The target was the XisI protein from Cyanophyceae.

Target sequence (residues cited without a prefix): METITYQQLIKDIIENYAHKHPQDNDIETQIVCDTINNHYLLLYVGWQGEKQIYGCPIHVDIKDNKFWIQRDLTEQGIASQLLESGVSKENIVLGFRSPFNRKFTDFATP

Starting antibody Fv (heavy chain H:, light chain L:, each numbered sequentially): VH: QVQLVESGGGVVRPGRSLRLSCAASGFTFKYYGMNWVRQAPGKGLEWVAYISSDGSSTYYRDSVKGRFTISRDDSKNTLYLQMNSLRTEDTAVYYCARAGNFKFTDSPLPSFLGVWGLGTTVTVSS VL: DIVMTQSPLSLSVTPGEPASISCRSSQSLEVEEDISALDWYLQKPGHSPQLLIYLASFRASGVPDRFSGSGSGTEYTLKISRVEAEDVGVYYCMQSLQFPLTFGQGTKLEIK

The two are predicted to dock like this:
């Protein structure tokens, strides 16, 4: 039985990560939760000296009631956090893998 | 809390064998690749071996290949290192380390070492 | 094998002052633009190593923001903006681009 929505779950994961990983004064952490189109991102935007910083450590979409992990630079891994929260492997797609290579994982191939 | 605890170290003579264990707790062991890293007395860190989360891939540093075997038992949340034909240069503190689980490319890559055990000491001497 | 070279091998810093440690690799560690397979570890006296920075610039959970990493290609830098007493220990860079994983020689940081 699901106790929270998929939208709330991924939002909580992103917010917890941002809290645990504060950035330099010159780098802004942007949490983007588009609950209408189901895009959930964490972005770092700013400058380190003369070098522009633009990075996306987390990008997850929700499509057809499945989590699509498009980018995951977290140490723990978004997929493992979803599994530990009770999401089944059939509802997780490793979107960063080619459609061919997804067949060699335990996760969904959509 | 995430924790890795090694055991099985000791003092042995060259040519003998030891089996190290690393007990994992506080995380779902079967989802992570695992490593052994060693540190000789007064020296730096030296990677030894890796095993993938499903156990299908293993890699070894050249100096231990053929003598050491990394393995895992997911039902016991335990990583192993079987060390045969030990040499004096294998003397070190041995750490187990959990590989990071990041996902951003289609290519298989090694990962950084996000969680480290306490270490167990192996001494190989005449 | 990718050879990792650190400098300096020893560093003595007055508390509150900045510190900088360099790491050079024998080949590029870039995976994609702005992502490099270069990680930094701290081993405090009497303790196991702990991850500080991964993929050149990403701070591990719980690591203070006075630690920052940068670099690309074959040249990488760890900076500590204001050194504190708890920062003493040996700092290692490691490449995670390919097996075998290889570490730099270590940089010992001490307080003056």
């Amino acid at each position: 039985m699901e106790t929270i929505t998929y939208q709330q779950l991924i939002k909580d994961i992103i917010e917890n990560y941002a809290h645990k990983h504060p950035q330099d004064n010159d780098i802004e952490t942007q949490i983007v939760c588009d609950t209408i189109n189901n895009h959930y991102l964490l972005l770092y935007v700013g400058w380190q000296g003369e070098k522009q910083i633009y990075g996306c450590p987390i990008h997850v979409d929700i499509k057809d009631n499945k989590f699509w992990i498009q980018r995951d630079l977290t140490e723990q891994g978004i997929a493992s956090q979803l599994l530990e929260s009770g999401v089944s492997k059939e509802n997780i797609v490793l979107g960063f893998r080619s459609p061919f290579n997804r067949k060699f994982t335990d996760f969904a191939t959509p | 809390q995430v924790q890795l605890v090694e055991s099985g170290g000791g003092v042995v003579r060259p040519g003998r064998s030891l089996r190290l264990s690393c007990a994992a707790s506080g995380f779902t062991f079967k989802y992570y690749g695992m490593n052994w890293v060693r540190q000789a007395p007064g020296k730096g860190l030296e990677w030894v071996a890796y095993i993938s989360s499903d156990g299908s891939s293993t890699y070894y540093r050249d100096s231990v290949k053929g003598r050491f075997t990394i393995s895992r038992d997911d039902s016991k949340n335990t990583l192993y290192l079987q060390m045969n034909s030990l040499r004096t240069e294998d003397t070190a503190v041995y750490y187990c380390a959990r590989a990071g689980n990041f996902k951003f490319t289609d290519s298989p890559l090694p990962s950084f070492l996000g969680v480290w055990g306490l270490g167990t000491t192996v001494t190989v001497s005449s | 094998d990718i050879v990792m070279t650190q400098s300096p091998l020893s560093l003595s810093v007055t508390p509150g002052e900045p510190a900088s440690i360099s790491c050079r690799s024998s080949q590029s560690l870039e995976v994609e633009e702005d992502i490099s397979a270069l990680d930094w570890y701290l081993q405090k006296p009497g303790h196991s190593p702990q991850l500080l920075i991964y993929l050149a610039s990403f701070r591990a959970s719980g690591v203070p923001d006075r630690f920052s990493g940068s670099g690309s290609g074959t040249e990488y830098t760890l900076k500590i903006s204001r050194v504190e007493a708890e920062d003493v220990g040996v700092y290692y860079c490691m490449q995670s681009l390919q097996f075998p994983l290889t570490f730099g020689q270590g940089t010992k940081l001490e307080i003056k």

All structures and binding effects described here were computed, not measured.

## Variant 1: H:G100R and H:K103Q

Substituting H:G100R and H:K103Q in CDR-H3 gave a predicted loss, so the starting design remained the template. H:K103 had made a backbone-to-backbone hydrogen bond with D72 and rested against D72 and F96. Glutamine kept none of this and only grazed L94. The new arginine bonded to the D72 backbone, but the pose shifted, and both H:F102 and H:F104 came away from L73.

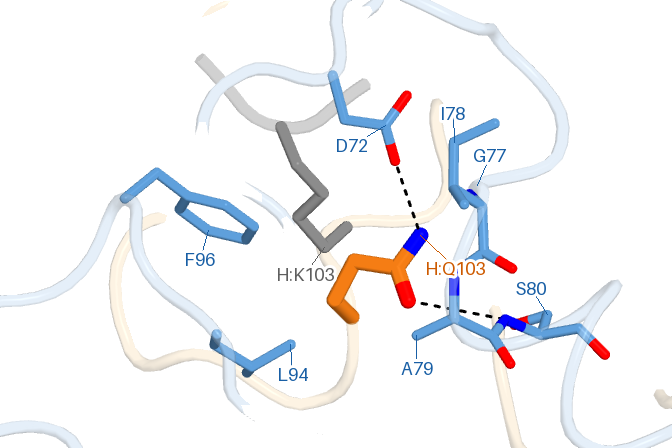
H:K103Q near D72, L94 and F96, with the old binder overlaid on the new pose, the old side chain gray, the new one orange and target residues blue. Throughout, dashed lines are the polar contacts of just the one model drawn; the text follows the consensus of the predictions, so the two can differ.

## Variant 2: H:G100R

On its own, H:G100R caused a large predicted loss and was dropped. The glycine had just brushed E75, and with arginine the complex could not be modelled reliably. Although a positive charge might seem to suit that glutamate, the loop may have struggled to accommodate so long a side chain.

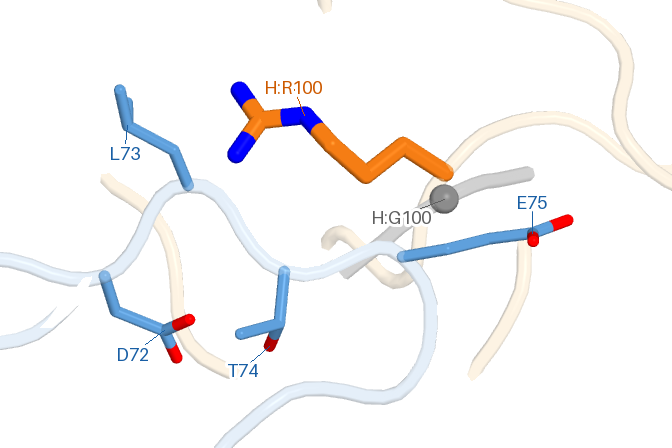
H:G100R beside the target stretch from D72 to E75.

## Variant 3: H:F102H, H:F112H and H:G114Y

With H:F102H, H:F112H and H:G114Y together in CDR-H3, the modelled interface deteriorated, and the template stood. H:F102 had lain against L73 and H:F112 against E75, and neither histidine preserved that packing. H:Y114 reached E75, but L:D34 lost its salt bridge to K51. A smaller, more polar ring is plausibly a poorer partner for L73, though the three effects could not be separated.

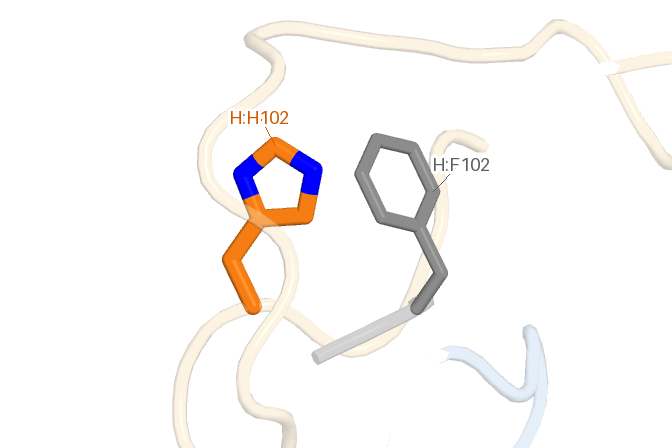
H:F102H, with the old binder overlaid on the new pose and no target residue near enough to draw.

## Variant 4: H:F102L

H:F102L was predicted to be about neutral and was not retained. Leucine covered L73 as phenylalanine had, while H:N101 gained packing against G77 and H:K103 lost its packing against D72. This suggested that a nonpolar surface mattered more here than an aromatic ring.

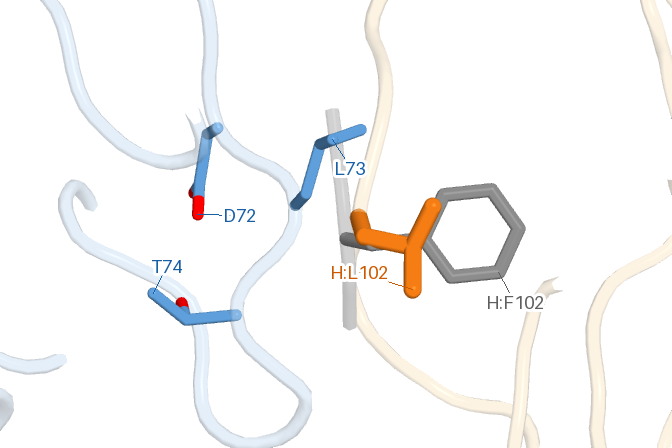
H:F102L alongside D72, L73 and T74.

## Variant 5: H:F102Y and H:K103N

Pairing H:F102Y with H:K103N produced a predicted gain, and both entered the template. Tyrosine stayed on L73. Asparagine no longer packed against D72 but kept the F96 contact and the main-chain bond to D72, which does not require a lysine. Elsewhere, H:Y31 settled against E84 and H:P108 against R97, while H:D106 lost its salt bridge to R97. Neither substitution could be credited alone.

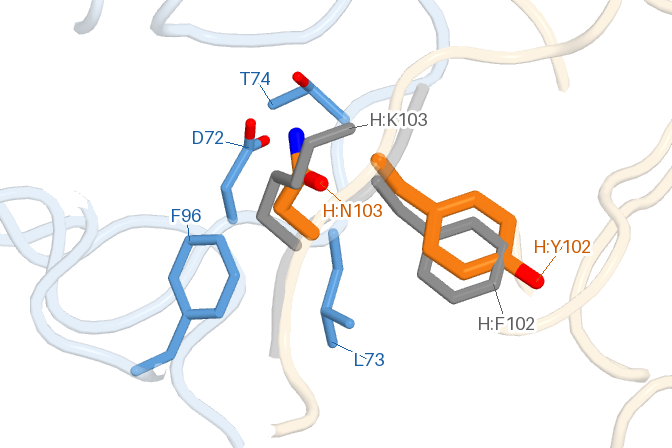
H:K103N and H:F102Y with D72, L73, T74 and F96.

## Variant 6: H:G100L

The modelled interface deteriorated with H:G100L, so glycine stayed. Leucine turned a glancing contact with E75 into packing against E75 and Q76, but its neighbours paid for it. H:N101 lost its hydrogen bonds to the backbone of those same residues, and H:Y102 left L73. In this template, the added bulk apparently disturbed how the loop lay along the target.

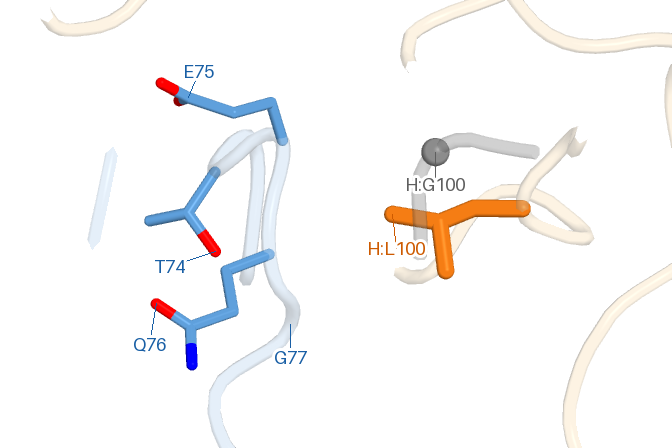
H:G100L next to T74, E75, Q76 and G77.

## Variant 7: H:D106S

H:D106S, further along CDR-H3, brought a predicted loss and was set aside. The aspartate had nestled against target residues R97, S98 and N101 and hydrogen-bonded to each. Serine only skimmed this patch, and H:P108 also lost its hold on R97. A short, neutral hydroxyl probably could not replace a carboxylate that accepted hydrogen bonds from several directions.

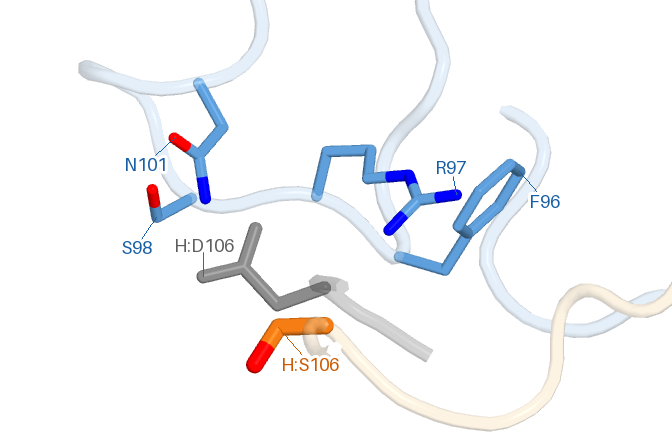
H:D106S facing target residues F96, R97, S98 and N101.

## Variant 8: H:Y102K, H:F104Y and H:D106E

Combining H:Y102K, H:F104Y and H:D106E led to a predicted loss, leaving the template unchanged. Both original rings had pressed on L73, whereas lysine found no stable partner and the new tyrosine made only marginal contact. Glutamate held R97 and target N101 but not S98. H:N101 formed new bonds to D72 and T74, yet H:N103 lost its backbone bond to D72. Uncovering L73 and lengthening the acid may both have contributed.

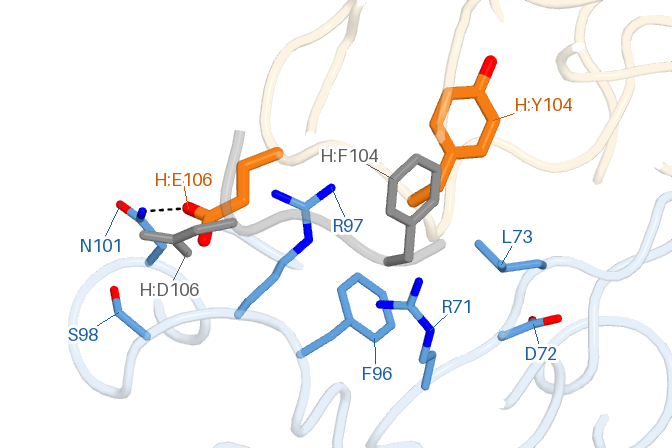
H:D106E and H:F104Y with target residues including D72, L73, R97, S98 and N101.

## Variant 9: L:F58L

In CDR-L2, L:F58L improved the modelled interface and was carried forward. Phenylalanine had touched Y44 and L73, and leucine kept only L73. However, L:I35 and L:Y54 now closed against L73 too, and the L:S61 backbone bonded to H21. The smaller hydrophobic side chain may have let the surrounding light chain sit more snugly.

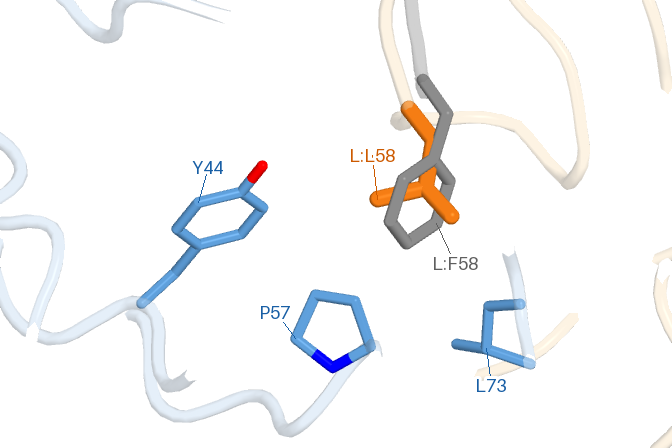
L:F58L among Y44, P57 and L73.

## Variant 10: H:T28N and H:F112A

A predicted gain followed H:T28N in CDR-H1 and H:F112A in CDR-H3, making this the new template. H:N28 stayed against E84, now hydrogen-bonding through its backbone. Alanine gave up the ring's contact with E75, while H:R98 formed a salt bridge to that glutamate and L:Y54 bonded to its backbone. H:N101 let go of Q76, and L:S61 lost a bond to E75. Removing the ring perhaps suited the charged E75, but that substitution was not tested alone.

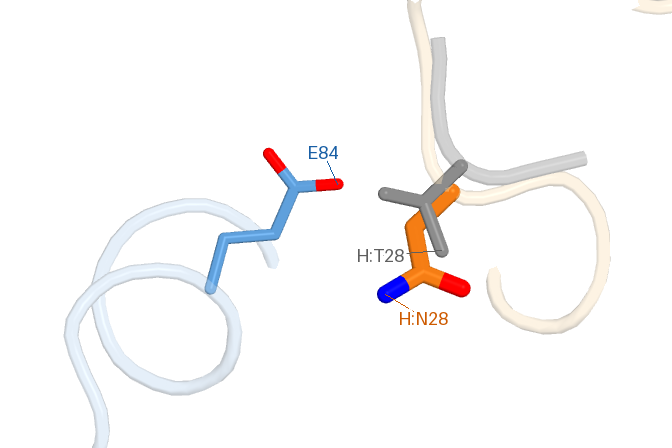
H:T28N beside E84.

## Variant 11: H:N28T, H:G100L and H:T105S

The modelled interface improved with H:N28T, H:G100L and H:T105S, and all three were kept. The restored threonine hydrogen-bonded to E84, leucine packed against E75, and serine maintained the backbone bond to R97. H:N101 regained Q76 and L:S61 its bond to E75, while the links from H:Y32 to Q76, H:R98 to E75 and H:P108 to R97 disappeared.

Unlike in variant 6, leucine now coexisted with the bonds from H:N101 to the target backbone. The intervening H:F112A may have made room near E75, although other differences could equally account for the result.

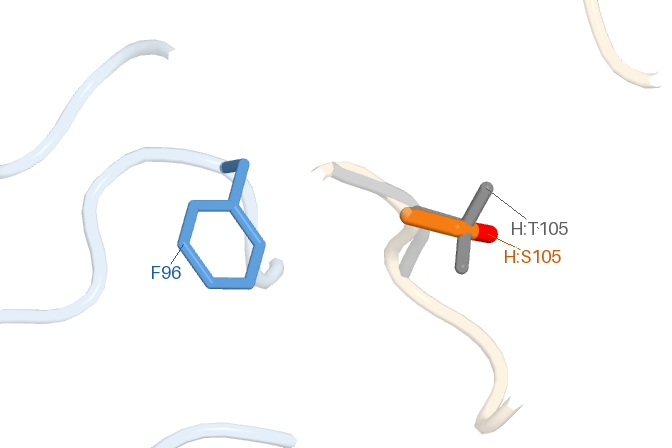
H:T105S close to F96.

## Variant 12: H:T28K and H:N103Y

Together, H:T28K and H:N103Y gave a predicted loss and were not adopted. Lysine still lay against E84 but lost threonine's hydrogen bond and formed no salt bridge. Tyrosine retained the D72 and F96 contacts, reached L94 and bonded to R97. Meanwhile, R97 regained its salt bridge with H:D106 but lost its bond to the H:S105 backbone. The broken hydrogen bonds may have outweighed the additions, but the contacts did not settle this.

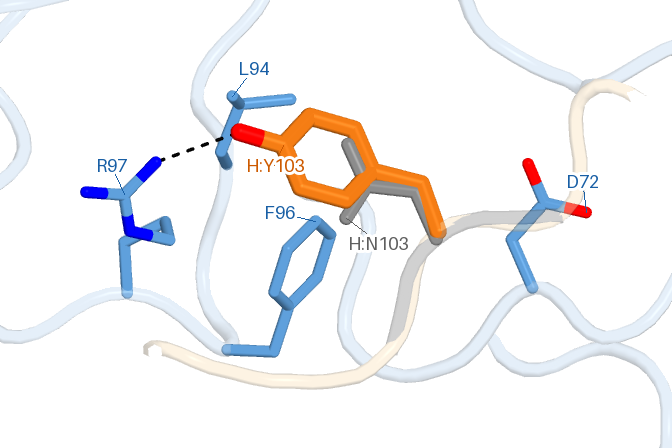
H:N103Y with D72, L94, F96 and R97.

## Variant 13: H:S105E and L:R59L

Introducing H:S105E and L:R59L made the modelled interface deteriorate, and neither was kept. Despite its complementary charge, glutamate hardly engaged R97, and serine's backbone bond to it was lost, although H:D106 gained a bond to S98. In CDR-L2, both L:R59 and its replacement made only faint contact around H21. That pointed tentatively to the heavy-chain substitution as the cause.

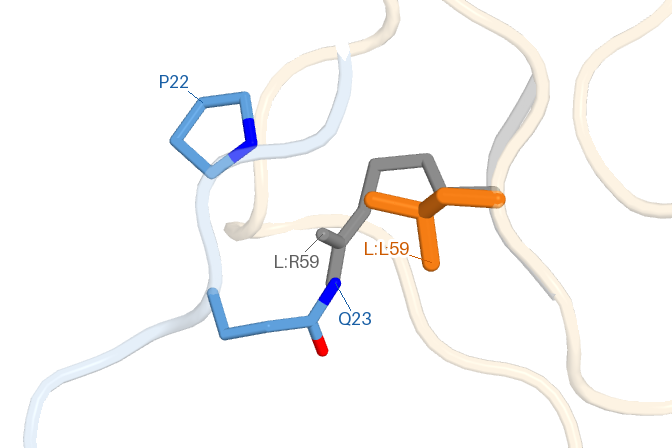
L:R59L near P22 and Q23.

## Variant 14: H:L100G and H:N103Y

H:L100G with H:N103Y resulted in a predicted loss, so the template held. Glycine surrendered the packing against E75, and tyrosine merely reproduced asparagine's contacts with D72 and F96. CDR-H1 gained hydrogen bonds to Q76, S80 and E84, but H:N101 lost Q76 and H:S105 lost its bond to R97. That bond vanished in both variants carrying H:Y103, suggesting that the ring unsettled this part of the loop, though it was never tested alone.

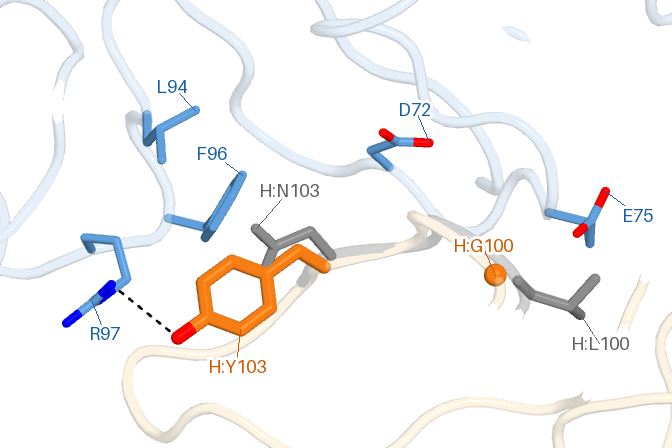
H:N103Y and H:L100G with D72, E75, L94, F96 and R97.

## What the predictions favored

Variant 11 was the best design, with a large predicted gain over the start. It carried H:G100L, H:F102Y, H:K103N, H:T105S, H:F112A and L:F58L.

Its sequence was: VH: QVQLVESGGGVVRPGRSLRLSCAASGFTFKYYGMNWVRQAPGKGLEWVAYISSDGSSTYYRDSVKGRFTISRDDSKNTLYLQMNSLRTEDTAVYYCARALNYNFSDSPLPSALGVWGLGTTVTVSS VL: DIVMTQSPLSLSVTPGEPASISCRSSQSLEVEEDISALDWYLQKPGHSPQLLIYLASLRASGVPDRFSGSGSGTEYTLKISRVEAEDVGVYYCMQSLQFPLTFGQGTKLEIK

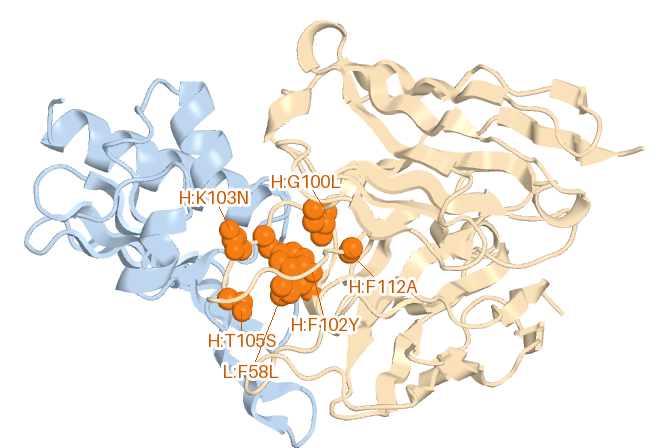
The whole final complex, with the target pale blue, the binder pale orange and side chains that differ from the start as orange spheres.

The predictions favored a CDR-H3 lying along the target loop from D72 to Q76, held by main-chain hydrogen bonds from H:N101, H:Y102 and H:N103. L73 was best surrounded by nonpolar surfaces: tyrosine, phenylalanine or leucine at H:102, phenylalanine at H:104, and leucine in preference to phenylalanine at L:58. The patch around R97, S98 and target N101 favored aspartate at H:106, beside a small serine or threonine at H:105. Around this core, H:T28 hydrogen-bonded to E84, H:Y31 lay against the same helix, L:Y54 bonded to Y17, and L:E32 paired with R71.

The models argued against arginine at H:100 and serine at H:106. Less certainly, because they came in combinations, they also disfavored histidine or lysine at H:102, tyrosine at H:103 and glutamate at H:105. Leucine at H:100 depended on its surroundings. Added bulk or complementary charge generally brought no predicted gain where the CDR-H3 backbone bonds or the cover over L73 gave way.